# Substitutions in a nanobody facing acyl carrier protein

The chosen site on acyl carrier protein posed a mixed chemical problem. This largely helical surface set nonpolar side chains among aspartates and glutamates, so a binder had to cover greasy patches without stranding the neighboring charges. All structures and outcomes described here were predicted by a model, not observed in experiments.

Target sequence: MSDQIFQRVKQIIVKQLGVDEDKVTLEARFIDDLGADSLDTVEVVMAFEEEFGCEISDDASQKIMSVQDAVSFLSENATK

Starting nanobody: QVQLQESGGGLVEAGGSLRLSCLGSGLTSSIYAVGWFRQAPGKEREFVASIFLRRGTTNYADSVKGRFTISRDNAKNTVYLQMSSLKPEDTAVYYCAGRISPSNYVWGQGTQVTVSS

Computed backbone of the complex, before any changes:
Amino acid sequence: MSDQIFQRVKQIIVKQLGVDEDKVTLEARFIDDLGADSLDTVEVVMAFEEEFGCEISDDASQKIMSVQDAVSFLSENATK
Amino acid sequence: QVQLQESGGGLVEAGGSLRLSCLGSGLTSSIYAVGWFRQAPGKEREFVASIFLRRGTTNYADSVKGRFTISRDNAKNTVYLQMSSLKPEDTAVYYCAGRISPSNYVWGQGTQVTVSS
């Protein structure tokens, strides 16, 4: 279920960005809402690859701007 | 060009410890994270641990959590993997990898770790 993926995504975001769990909603945007800069988003995307066992191309990573974007991508591409 | 060189591999008895080193001239410029991967004969290369250089965040594969520790020494441009409580299942070639972007890696040549029972 995507809820299990959402919880895993949330924990990565909390760890990588140092934000409170309650700030990490599906609608939250990495830069606008969670205080990430462009370098933070690179590291967050790399952490998603490590957790979910998938490759996230540079083109795909540019389309991942919100938590929901990440959950949608990982639901379709995760291998673990 | 960035060059990564692993060292510290060898033969160790089960339950023992070993520290791997990854030395690289480009660790402070174009690389965002350093990871360790391993590949046993006949198996796919698998993620072991990573350290994100900007914030120092570490990540571990479930199979090594609590036993392995990744760290870095910025002054020496070196990343370490401290391996403890080693098991025969940890036997593999261990590769250091520098990540330039989400899908791009620079790989070292690998160092053999053999854990005897």
């Amino acid at each position: 279920m995507s809820d299990q993926i959402f919880q895993r995504v949330k924990q990565i975001i909390v760890k990588q960005l140092g934000v409170d769990e309650d700030k990490v909603t599906l609608e939250a945007r990495f830069i606008d809402d969670l205080g990430a800069d462009s370098l933070d988003t690179v590291e967050v995307v790399m952490a998603f690859e490590e957790e979910f066992g998938c490759e996230i191309s540079d083109d795909a990573s540019q389309k991942i701007m919100s938590v929901q974007d990440a959950v949608s991508f990982l639901s379709e591409n995760a291998t673990k | 060009q960035v060059q990564l060189q692993e060292s510290g591999g060898g033969l160790v008895e089960a339950g023992g410890s070993l520290r791997l080193s990854c030395l690289g001239s480009g660790l402070t410029s174009s690389i965002y994270a350093v990871g360790w991967f391993r590949q046993a004969p006949g198996k796919e290369r698998e993620f072991v641990a990573s350290i994100f250089l900007r914030r120092g965040t570490t990540n571990y594969a479930d199979s090594v959590k609590g036993r392995f520790t990744i760290s870095r020494d910025n002054a020496k441009n070196t990343v370490y993997l401290q391996m403890s409580s080693l098991k025969p299942e940890d036997t593999a070639v261990y590769y250091c990898a520098g990540r330039i972007s989400p899908s791009n890696y620079v790989w070292g040549q690998g160092t053999q770790v053999t854990v005897s029972s």

Residues are numbered sequentially along each chain, not by an antibody scheme. Each candidate was made from, and compared with, the best design so far, called the parent.

## T57->I/P102->L

With T57->I/P102->L in the binder, predicted affinity rose sharply. In CDR2, I57 lay against target K15 and Q16, as threonine had, while in CDR3, L102 took over proline's contacts with target V45 and M46. Binder R54 gained a salt bridge to target E43, and binder R99 lost its bonds to target E50 and the M46 backbone.

Both new side chains plausibly offered more nonpolar surface, but this candidate could not separate their contributions. It became the parent.

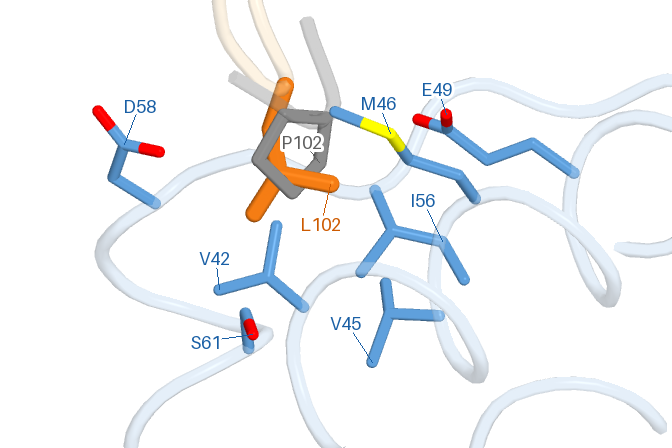
P102->L is shown with the old side chain gray, the new one orange and target residues, including V45 and M46, blue. These views use one predicted model apiece and draw its polar contacts as dashes; a bond that most other predictions lack is treated as absent in the text.

## I100->G

The predicted change in binding for I100->G was a large decrease. This CDR3 isoleucine had made no steady target contact, and glycine only grazed target M46. Contacts did not explain the loss, although glycine may have loosened the loop.

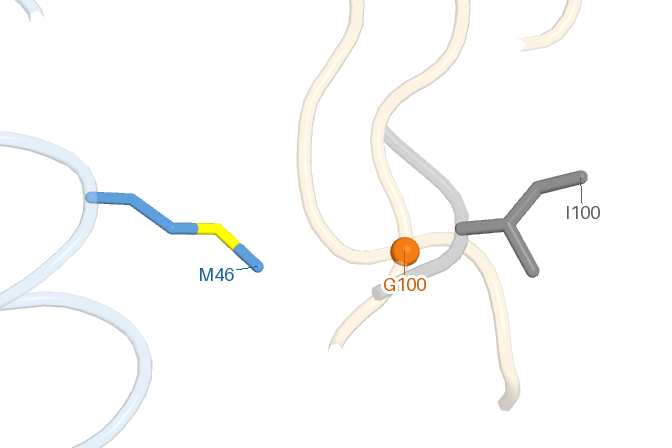
I100->G is shown near target M46.

## S101->P/L102->G

When S101->P/L102->G was put into CDR3, expected affinity fell steeply, and the binder could not be placed reliably. Serine had only brushed target M46, whereas leucine had covered V45 and M46. Lost packing, an altered backbone or both could have been responsible.

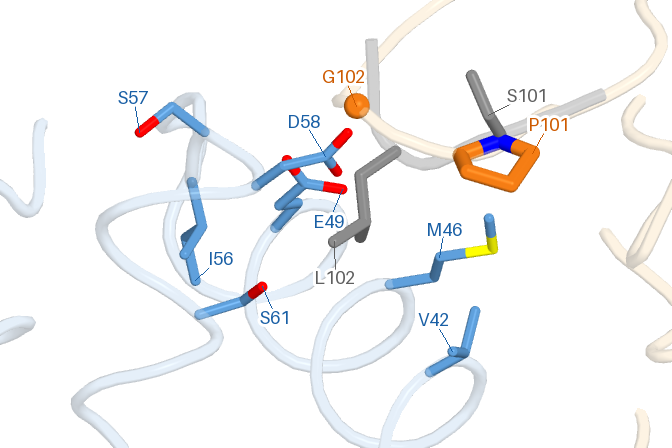
S101->P/L102->G is shown near target V42, M46 and D58.

## I57->T

Owing to the reversion I57->T, the modeled interaction was badly undermined. No dependable arrangement replaced isoleucine's contacts with target K15 and Q16. This isolated the value of I57 alongside binder L102. Both isoleucine and threonine branch at the beta carbon, so an ethyl group probably suited the target's side-chain methylenes better than a hydroxyl did.

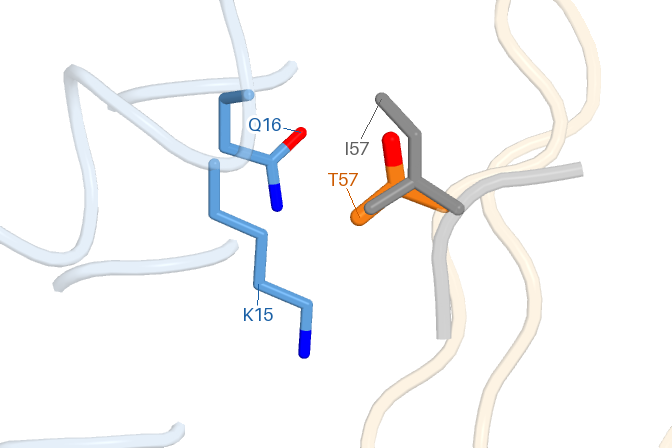
I57->T is shown beside target K15 and Q16.

## S50->P/S101->P

Variant S50->P/S101->P was predicted to be a severely compromised binder, with an uncertain binding geometry. Proline could not reproduce the hydrogen bond from CDR2 S50 to target E50, and either proline might have distorted the backbone. Neither could be blamed individually.

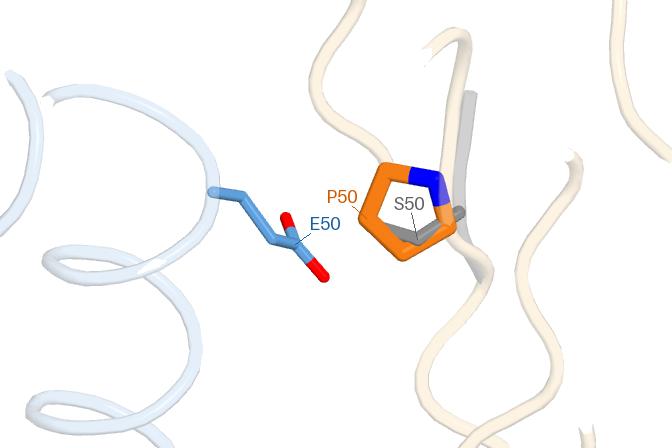
S50->P is overlaid on the parent's pose near target E50.

## L102->Y

When L102->Y was modeled, the complex was greatly destabilized and had no well-defined arrangement. Leucine had fitted against target V45 and M46, where a long, rigid ring ending in a hydroxyl was perhaps too large or too polar.

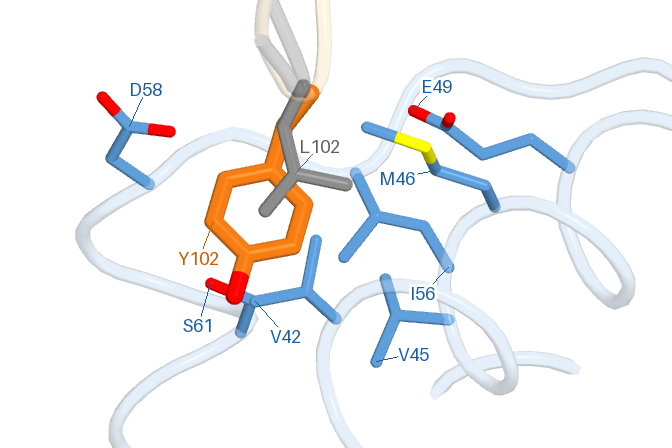
L102->Y is shown near target V45, M46 and D58.

## I57->A

With the binder carrying I57->A, predicted affinity dropped markedly. Alanine still met target K15 and Q16, but presumably covered much less of them. Binder R54 lost its salt bridge to target E43, and binder N59 exchanged its hydrogen bond to target Q16 for one to E50. New contacts with target L17 and D58 did not compensate.

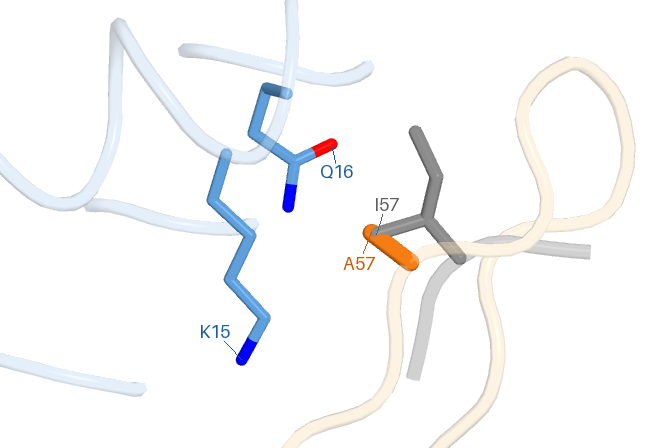
I57->A is shown beside target K15 and Q16.

## Y32->E

For Y32->E, the computed effect on binding was a large loss, and no trustworthy complex emerged. In the parent, this CDR1 tyrosine rested on target V42 and M46. A carboxylate was probably costly to bury there, especially near acidic target E43.

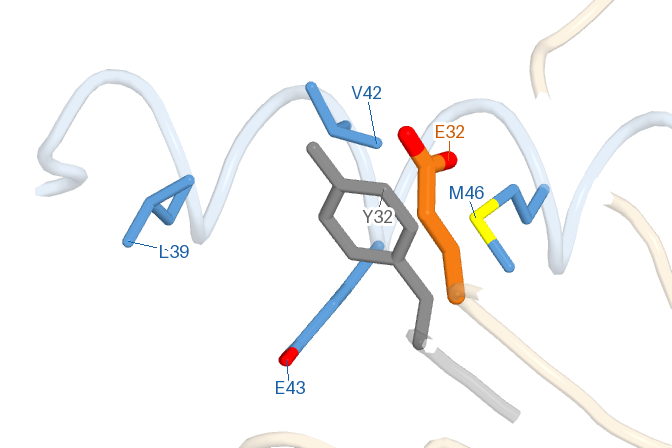
Y32->E is shown near target L39, V42, E43 and M46.

## S50->V/S101->E

Putting S50->V/S101->E into the binder sharply lowered expected affinity and left its placement unresolved. Valine lacked the hydroxyl that had bonded to target E50, while glutamate brought negative charge toward an acidic surface. Either substitution might have done the damage.

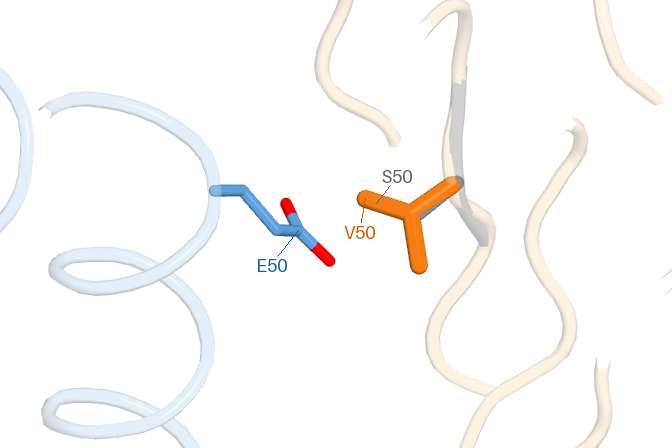
S50->V is overlaid on the parent's pose near target E50.

## I57->G

Because of I57->G, the predicted interaction was much weakened, with no reliable docking. Glycine removed the side chain that had lain against target K15 and Q16, and may also have made CDR2 more flexible.

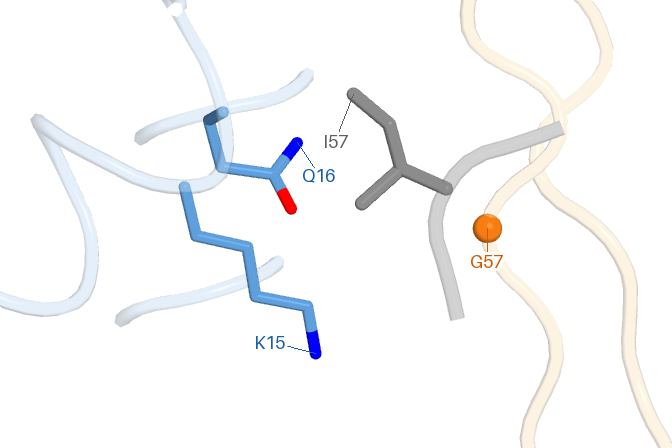
I57->G is shown beside target K15 and Q16.

## R99->F

Variant R99->F behaved as a far poorer binder in the model. At this CDR3 position, phenylalanine preserved arginine's contact with target M46 but gave up the salt bridge to E49. Binder R55 gained a hydrogen bond to the target Q16 backbone, and binder L102 reached target V42, yet these apparently could not replace the charge pair.

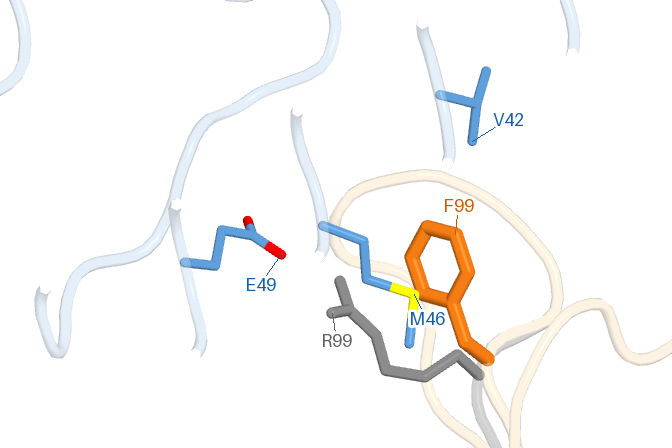
R99->F is shown near target V42, M46 and E49.

## I57->M

Modeling I57->M gave a strongly destabilized complex of uncertain geometry. Methionine is nonpolar and similar in size to isoleucine, but unbranched and more flexible. Together with the other substitutions here, this suggested that the surface of target K15 and Q16 favored a particular shape as well as hydrophobicity.

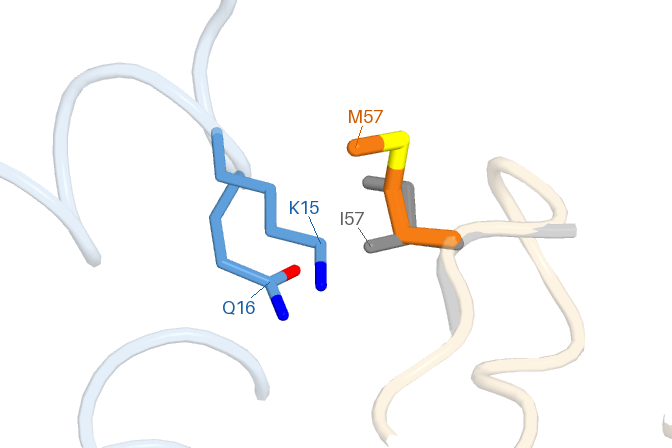
I57->M is shown beside target K15 and Q16.

## Y32->L

Once the binder carried Y32->L, its predicted affinity rose. Leucine kept tyrosine's contacts with target V42 and M46 and added L39 and E43. A compact aliphatic group seemed to settle against this helix better than either the aromatic ring or the glutamate. This candidate became the parent, retaining I57 and L102.

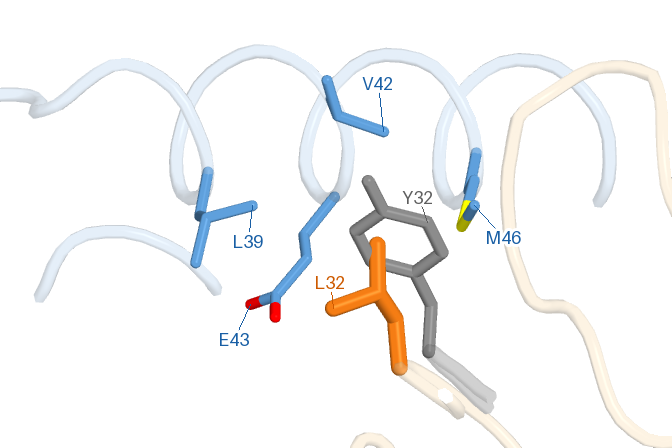
Y32->L is shown near target L39, V42, E43 and M46.

## R54->M/R99->K

The predicted result of R54->M/R99->K was a large decrease in binding, with no credible placement. In CDR2, R54 had touched target L39 and formed salt bridges with D37, D40 and E43, which neutral methionine could not supply. Lysine kept the charge at binder position 99 but had less reach toward target E49. The two effects were not separable.

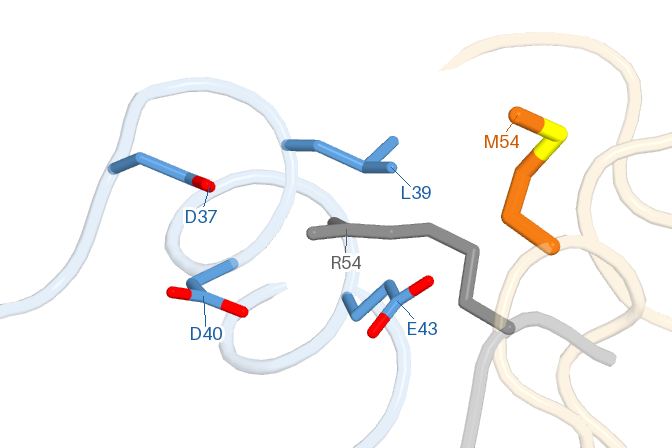
R54->M is shown near target D37, L39, D40 and E43.

## S50->N

When S50->N was introduced, expected affinity fell steeply. Serine's hydrogen bond to target E50 gave way to a glancing contact. Binder F37, R99 and Y105 engaged that glutamate instead, while binder F52 lost contact with it and binder L32 lost target V42. The larger amide may have displaced the glutamate, so polarity alone seemed insufficient.

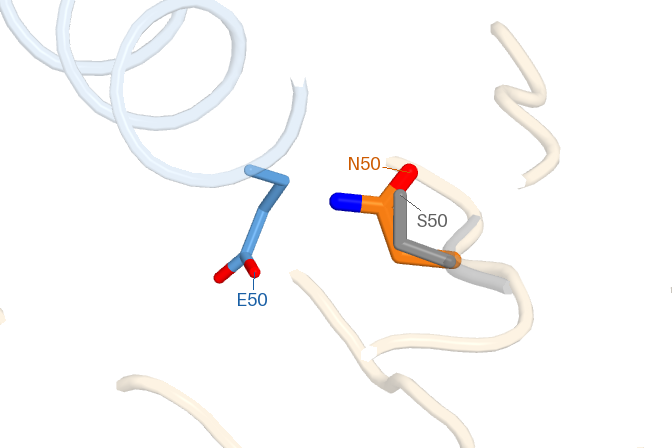
S50->N is shown beside target E50.

## N59->I

As a result of N59->I, the modeled interaction was heavily undermined. This CDR2 asparagine had hydrogen-bonded to target K15 and Q16, whereas isoleucine merely rested on A47. Binder F52 also lost target Q16 and E50, and binder L32 lost target V42. The position appeared to need a hydrogen-bonding side chain.

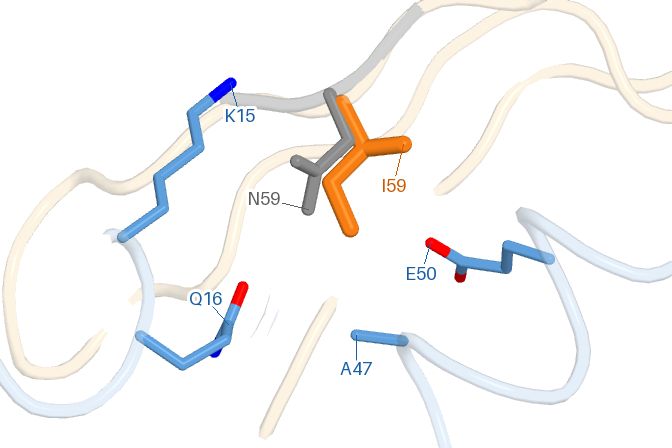
N59->I is shown near target K15, Q16, A47 and E50.

## N59->Q

Variant N59->Q was predicted to bind about as well as the parent. Glutamine gave up the bonds to target K15 and Q16, but leaned on A47 and hydrogen-bonded to its backbone and to E50. Binder L32 again lost target V42. New polar partners apparently offset the old ones, and the parent kept N59.

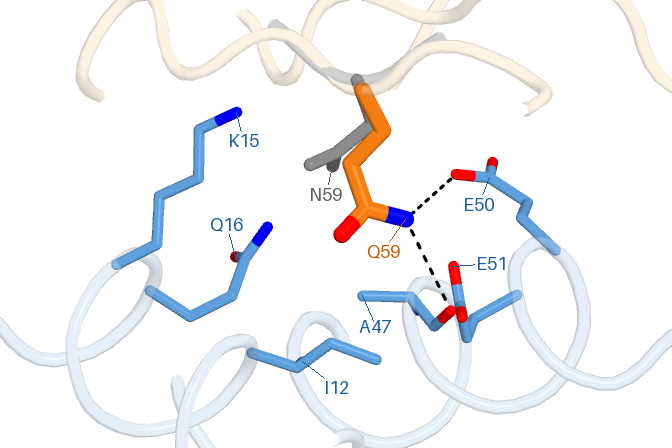
N59->Q is shown near target K15, Q16, A47 and E50.

## R99->Q/S103->F

When R99->Q/S103->F was modeled, the complex was greatly destabilized and could not be positioned with confidence. Glutamine removed the charge that had paired with target E49, while phenylalanine added bulk where CDR3 serine had just skimmed target D58. This candidate alone could not apportion the loss.

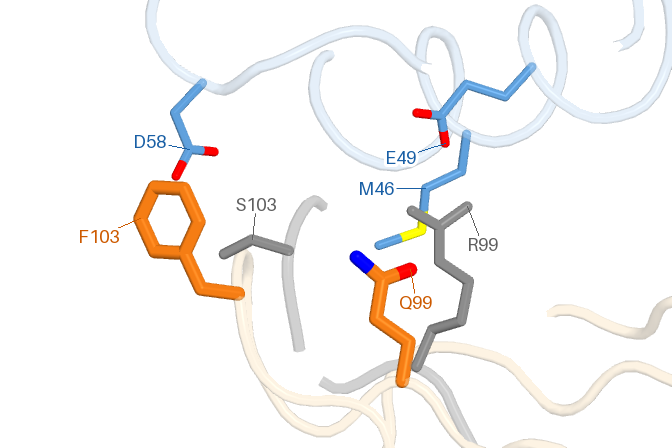
R99->Q/S103->F is overlaid on the parent's pose near target M46, E49 and D58.

## R99->Q

With only R99->Q in the binder, predicted affinity fell sharply, and the geometry was again unresolved. This substitution therefore sufficed for a large loss, leaving the effect of S103->F unknown. Like phenylalanine, glutamine could not form the salt bridge to target E49, which pointed to a need for positive charge.

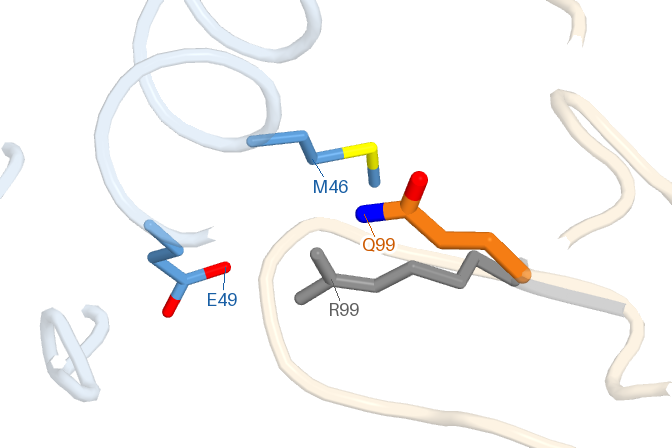
R99->Q is overlaid on the parent's pose near target M46 and E49.

## The resulting design and the target's preferences

The best design carried Y32->L/T57->I/P102->L. It had a confidently modeled interface and was predicted to bind far better than the starting nanobody.

Final sequence: QVQLQESGGGLVEAGGSLRLSCLGSGLTSSILAVGWFRQAPGKEREFVASIFLRRGITNYADSVKGRFTISRDNAKNTVYLQMSSLKPEDTAVYYCAGRISLSNYVWGQGTQVTVSS

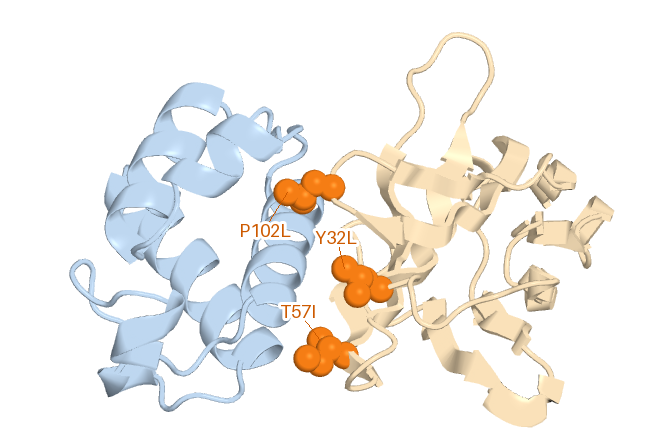
The final complex is shown with the target pale blue, the binder pale orange and the substituted side chains as orange spheres.

The predictions favored branched aliphatic side chains at three binder positions: L32 against target L39, V42, E43 and M46; I57 against target K15 and Q16; and L102 against target V45, M46 and D58. Binder F47 and F52, never varied, supplied aromatic contacts, both with target E50 and F52 also with Q16, E43, M46 and A47.

Around this packing, the favored design met acids with arginines. Binder R99 paired with target E49, R54 with target D37, D40 and E43, and R55 with target D40, although only R99 was tested alone. The models also preferred a small hydroxyl at binder position 50 for target E50, and an amide, either asparagine or glutamine, at binder position 59.

In the binder, the predictions argued against neutralizing R99, placing an acid at 32, putting tyrosine at 102, and making I57 smaller, more polar or unbranched. They also disfavored glycine at 100, even though the isoleucine there made no steady contact with the target.